The target is an SIS domain-containing protein from Bacillota. Its binding site is mostly helical, with a short loop, and mixes nonpolar and charged side chains.

Target sequence: MLRLKEVYERTIEDTLGLADPETLVSAVEKMSKANIIDIYTSSANLYFAENFQFQMQEINQLVTVPKDDYIKSLTATNSDSSHLAFVVSFGGRGSSMEAFCKILKKNQVPIILLTSTQGNPLTAYADDIIYMASSENHYNKMSSFSTRMTLLYLLDSLYSLYFQLNYDQNLAFKLEAYERMTKTKKE

Starting minibinder, 63 residues: SFEEENRQYLIFGQKLVAEFWAKQIFEKGEQGYDLEEYKKKYLSFAEKYMAKEAVDYFKELIK

The two are predicted to dock like this:
């Protein structure tokens, strides 16, 4: 019986080998140019997207995480080339996600696809594709545990590179917000 | 301090990315690509997107 710890360790190691530097840099450059970052995903991945939204909010970058298909459709319809779309789709099966990608392409929104599947049909819409570990095919029954870990790790990696690009500004914003929230009770 | 803790957190993440980039440089060399070209290219990325400590760590990895 394969233990969960072993699955996580192998998946993290494999994922560390998949995100090539050119693609990570291209993604961070798109992040730096965006007015708004919209994250299209579903199920448990919404919570990891919201963790990223929180981190980016601390450094004054607007991120949205539309929850249902109507709001996703509305978000895609109202977006333009000043937006950046992250599409998180491990398996690629899902007609509604493709519909959002078609709207995004029509609106000239840059698309970064995060996927674990080489054959994901959504790759046709993406400007950048970041692959998460798919070498765990013999562990497919466990893949939902490990793929969430890889998503968290990739989003943290993007965050750390993005933060550094404007380090002094981002640090000042984060520190000032923290001090206002924890110490300011009178004025 | 908050600033020092924030810096350490970011550098930790950046060093992990640096290990990854170093591994990919050497894999490119094994595939027949120009190793020194990739070292130079990825070092220029690191210098833009990583703190000095993480850049120095990366330099040691690709030495």
């Amino acid at each position: 019986m394969l233990r969960l710890k072993e699955v996580y360790e192998r998946t993290i190691e494999d994922t560390l080998g998949l995100a090539d530097p050119e693609t990570l840099v291209s993604a961070v450059e798109k992040m730096s140019k965006a007015n708004i970052i919209d994250i299209y995903t579903s199920s448990a991945n919404l919570y990891f997207a919201e963790n990223f939204q929180f981190q980016m909010q601390e450094i004054n970058q607007l991120v949205t995480v539309p929850k249902d298909d109507y709001i996703k459709s509305l978000t895609a319809t109202n977006s333009d080339s000043s937006h950046l779309a992250f599409v998180v789709s491990f398996g690629g099966r899902g007609s509604s996600m493709e519909a959002f990608c078609k709207i995004l392409k029509k609106n000239q929104v840059p698309i970064i696809l995060l996927t674990s599947t080489q054959g994901n049909p959504l790759t046709a819409y993406a400007d950048d594709i970041i692959y998460m570990a798919s070498s765990e095919n013999h562990y497919n029954k466990m893949s939902s545990f490990s793929t969430r870990m890889t998503l968290l790790y990739l989003l943290d990696s993007l965050y750390s590179l993005y933060f550094q690009l404007n380090y002094d500004q981002n640090l000042a914003f984060k520190l000032e917000a923290y001090e206002r929230m924890t110490k300011t009770k009178k004025e | 301090s908050f600033e020092e803790e924030n810096r350490q957190y970011l550098i930790f993440g950046q060093k992990l990315v640096a290990e990854f980039w170093a591994k990919q440089i050497f894999e490119k060399g094994e595939q027949g690509y120009d190793l020194e070209e990739y070292k130079k290219k990825y070092l220029s990325f690191a210098e833009k997107y990583m703190a000095k400590e993480a850049v120095d760590y990366f330099k040691e990895l690709i030495k």

Every structure and binding outcome here is computed rather than measured. Each mutant is made from, and compared with, the best design so far, called the working design. Residues belong to the binder unless marked as the target's.

## Mutant 1: E3W

How does predicted binding shift, if at all, with E3W?

Result: It shifts downward. In helix 1, E3 rests against target L171. Tryptophan meets target L175 instead, while F20 loses touch with target G17, suggesting that the bulky ring disturbs the fit.

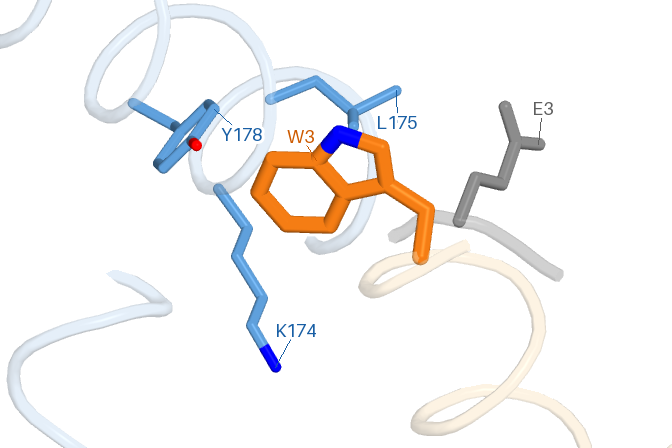
E3W near target K174, L175 and Y178, with the old binder laid onto the new pose: old side chain gray, new orange, target residues blue. Throughout, dashed lines are the polar contacts of just the one model drawn; the text counts only contacts that most of the models share.

## Mutant 2: N6R

N6R: keep or toss?

Result: Toss; predicted binding worsens greatly. N6, in helix 1, hydrogen-bonds to target K174. Arginine would bring a positive charge near that lysine, a plausible penalty, though the mutant cannot be placed reliably.

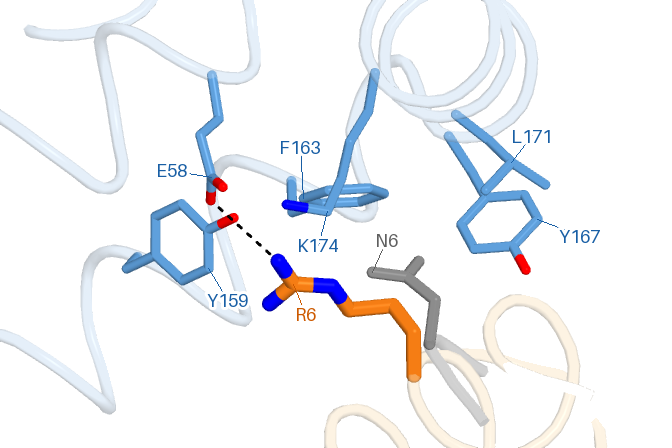
N6R near target F163, L171 and K174.

## Mutant 3: Y49H

What does Y49H do to binding?

Result: It severely impairs predicted binding. From helix 2, Y49 lies against target V25, V28, L161 and L165 and hydrogen-bonds to target E29. The mutant's pose is uncertain, but the smaller, more polar histidine probably covers this nonpolar patch poorly.

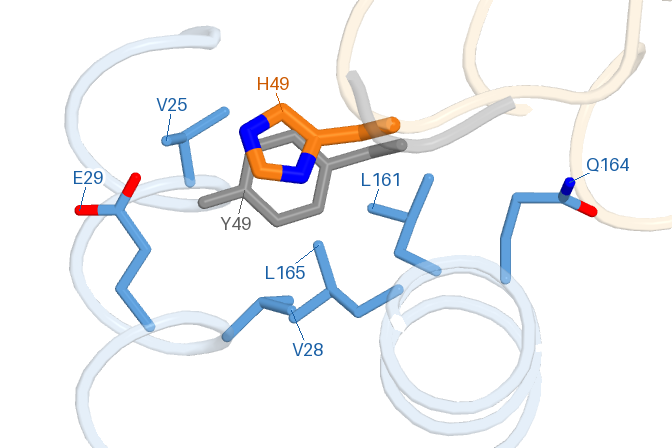
Y49H near target V25, V28, E29, L161 and L165.

## Mutant 4: Q24K

Does Q24K shift predicted binding?

Result: It shifts upward, and Q24K enters the working design. In helix 1, Q24 touches target D20 and hydrogen-bonds to the backbone of target A19. Lysine bonds to the backbone of target G17 instead, touches target D20 and P21, and forms a salt bridge with that aspartate. The charge pairing likely helps.

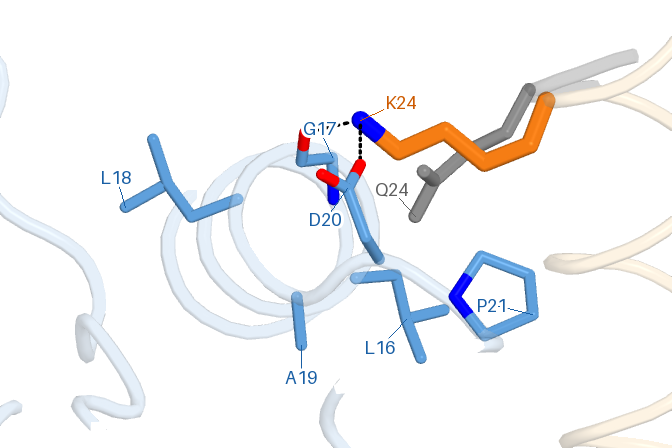
Q24K near target G17, A19, D20 and P21.

## Mutant 5: F45Y

F45Y: keep or toss, binding-wise?

Result: Either; predicted binding is about the same, so F45 stays. Both rings reach from helix 2 to target P21, E22 and V25, and the hydroxyl appears to add little.

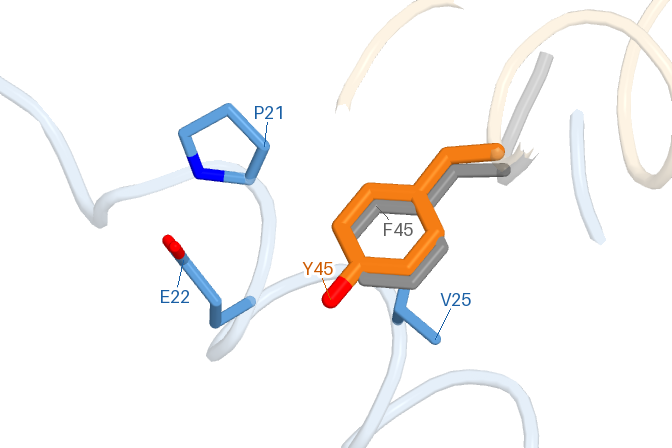
F45Y near target P21, E22 and V25.

## Mutant 6: Y42R

How does Y42R affect binding?

Result: It sharply impairs predicted binding. Y42, in helix 2, sits against target P21 and E22 and hydrogen-bonds to the latter. Arginine could in principle pair with that glutamate, yet no dependable pose emerges, so opposite charge alone seems insufficient.

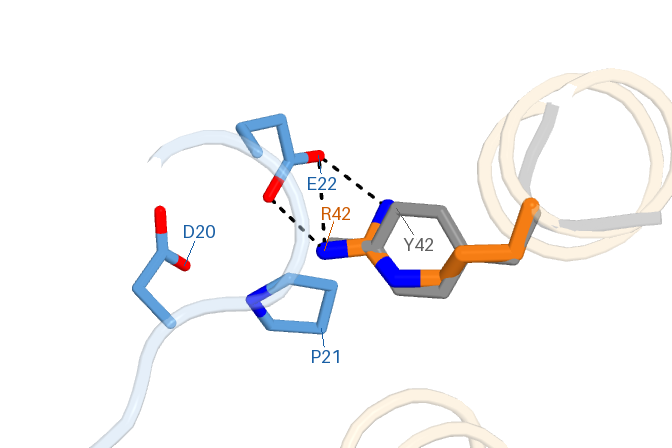
Y42R near target D20, P21 and E22.

## Mutant 7: L16Y

Which way, if any, does L16Y move predicted binding?

Result: It hardly moves, and leucine stays. This helix 1 position touches target Y153 with either side chain. Tyrosine also reaches the target's own L16, without evident benefit.

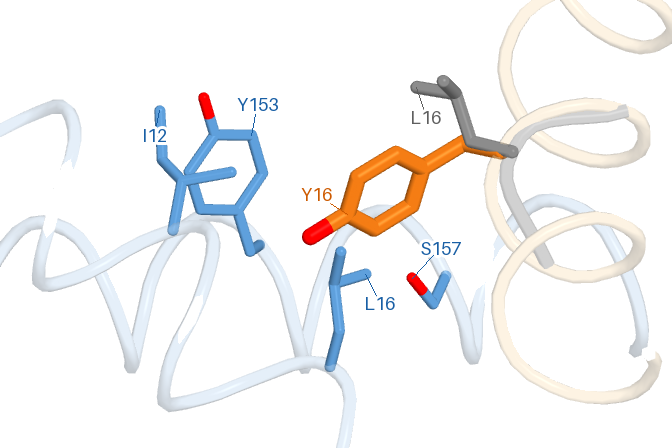
L16Y near target L16 and Y153.

## Mutant 8: Y42N

Is Y42N one to keep or toss?

Result: Toss; predicted binding worsens. The shorter asparagine still touches target P21 but gives up the packing and hydrogen bond with target E22. Y38 picks up a bond to that glutamate, while F2 and F20 lose contacts, so the cost may be spread across the interface.

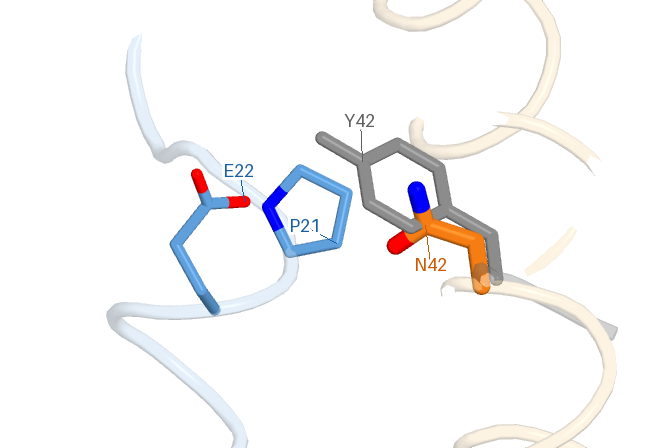
Y42N near target P21 and E22.

## Mutant 9: Y42F

What does Y42F do to binding?

Result: It greatly impairs predicted binding. Without the hydroxyl, the ring keeps target P21 but loses target E22. The salt bridge from K24 to target D20 also disappears, which may contribute to so large a drop.

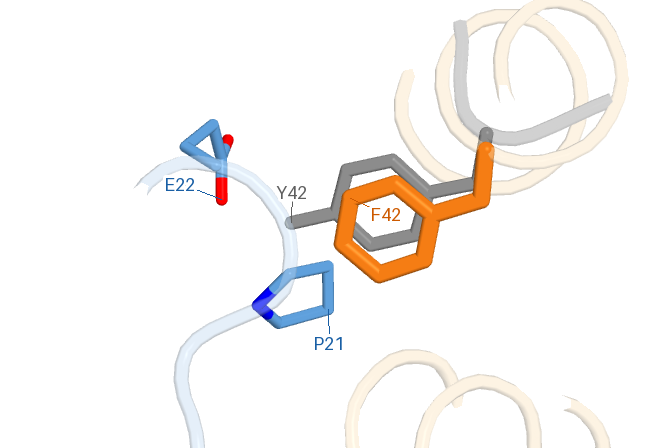
Y42F near target P21 and E22.

## Mutant 10: R7W

How does predicted binding respond to R7W?

Result: It shifts downward. R7, in helix 1, only grazes target Y167. Tryptophan settles against that ring, but F20 loses target G17 and A19. The local gain may come at the expense of fit farther along the helix.

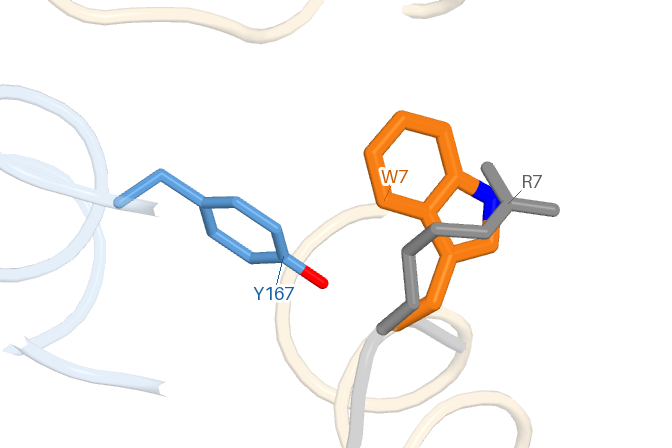
R7W near target Y167.

## Mutant 11: F20G

F20G: keep or toss?

Result: Keep; predicted binding improves, and F20G joins the working design. F20, in helix 1, lies against target L16, G17 and A19, whereas glycine just brushes the first two. Elsewhere, Y9 gains contact with target Y159, but that also happens in mutants that do not improve. The contacts leave this gain unexplained.

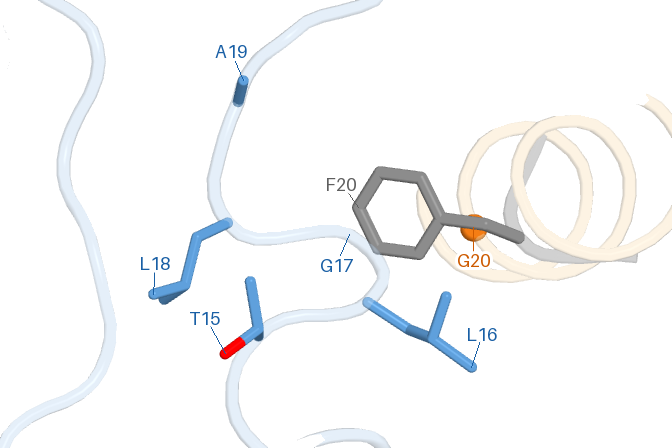
F20G near target L16, G17 and A19.

## Mutant 12: Y42E

What effect does Y42E have on binding?

Result: It impairs predicted binding. Glutamate retains target P21 but loses tyrosine's packing and hydrogen bond with target E22. Repulsion between the two acids is a plausible cause.

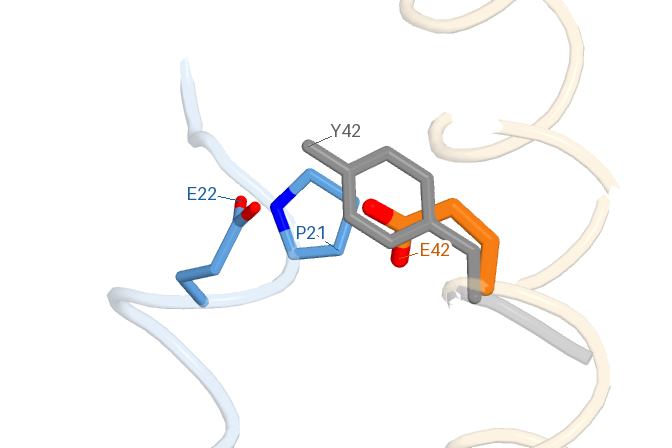
Y42E near target P21 and E22.

## Mutant 13: M50D

Does predicted binding shift with M50D?

Result: It shifts steeply downward. M50, in a binder loop, leans on target L161. The mutant has no trustworthy pose, but a short, charged aspartate is probably a poor partner for leucine.

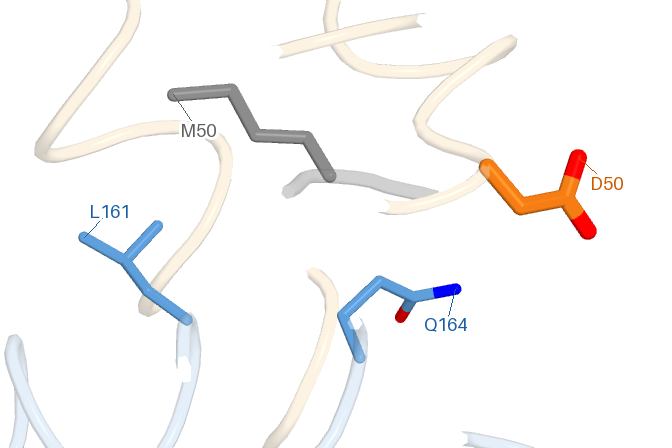
M50D near target L161 and Q164, with the mutant laid onto the earlier design's pose.

## Mutant 14: G13I

Should G13I be kept or tossed?

Result: Kept; predicted binding improves, and the working design takes G13I. Glycine in helix 1 scarcely reaches target S160, while isoleucine fits against target D156, S157 and S160, likely filling empty space. Nearby, the L10 backbone gains a hydrogen bond to target S160, and Q14 switches from that serine's backbone to its side chain. The improvement comes despite V17 losing target L161 and W21 losing target V25.

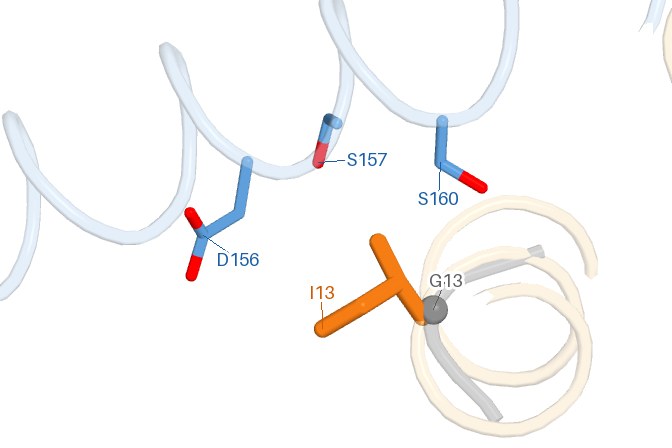
G13I near target D156, S157 and S160.

## Mutant 15: M50F

What does M50F do to binding?

Result: It leaves predicted binding essentially unchanged, so M50 stays. Phenylalanine touches target L161 as methionine does. Taken with M50D, this suggests that nonpolar character matters more here than exact shape.

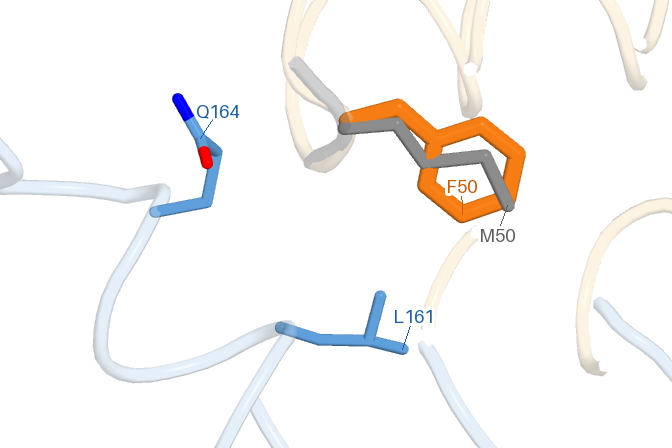
M50F near target L161 and Q164.

## Mutant 16: Y42L

How does predicted binding shift, if at all, with Y42L?

Result: It holds about level, and Y42 stays. Leucine keeps target P21 and loses target E22, so the hydrogen bond is dispensable in this working design. W21 regains target V25, perhaps offsetting packing lost by K24 and F45. The contacts do not fully explain why leucine is tolerated when phenylalanine, tried in an earlier working design, is not.

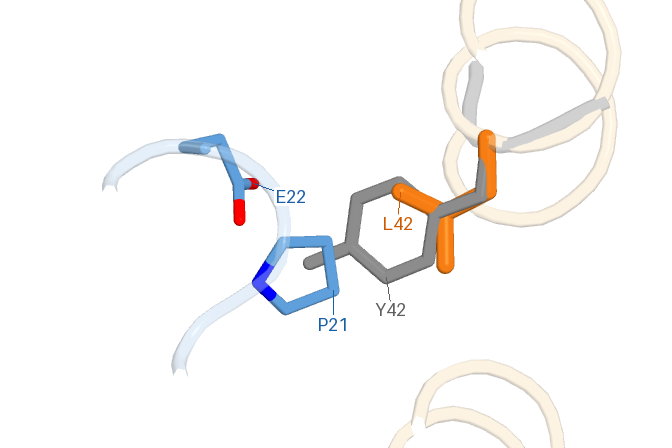
Y42L near target P21 and E22.

## Mutant 17: I13V

I13V: keep or toss?

Result: Either; predicted binding is about the same, and I13 stays. Valine loses target S157 but holds target D156 and S160, so a smaller branched side chain appears sufficient.

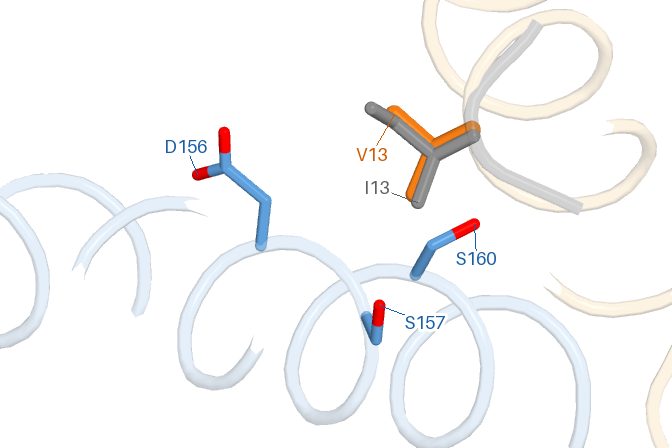
I13V near target D156, S157 and S160.

## The final design and what the target favors

The best design is G13I+F20G+Q24K, predicted to bind far better than the start, with a confidently modelled interface.

Final sequence: SFEEENRQYLIFIQKLVAEGWAKKIFEKGEQGYDLEEYKKKYLSFAEKYMAKEAVDYFKELIK

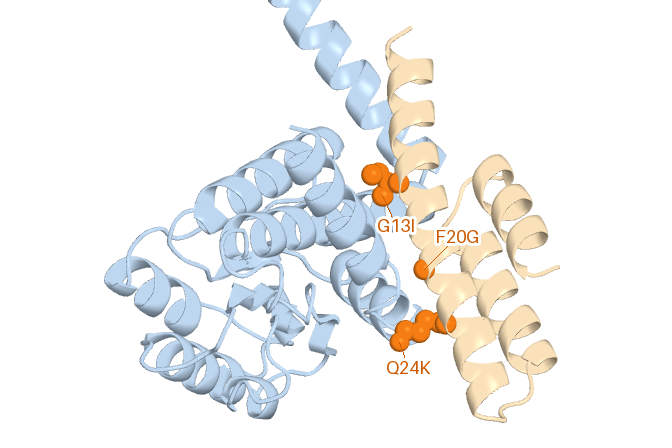
The final complex, target pale blue and binder pale orange, with G13I+F20G+Q24K as orange spheres.

Along helix 1, the predictions favor isoleucine or valine at 13 against target D156 and S160, lysine at 24 beside target D20, and glycine over phenylalanine at 20. N6 and Q14 supply hydrogen bonds, and F2, L10 and W21 supply nonpolar packing, though of these only N6 is tested.

In helix 2 and the adjoining loop, they favor tyrosine at 49 over the target's nonpolar patch, phenylalanine or tyrosine at 45, tyrosine or leucine at 42, and methionine or phenylalanine at 50. The untested K41 and K48 form salt bridges with target E22 and E29.

The predictions disfavor tryptophan at 3 or 7, arginine at 6, histidine at 49, aspartate at 50, and arginine, asparagine, phenylalanine or glutamate at 42.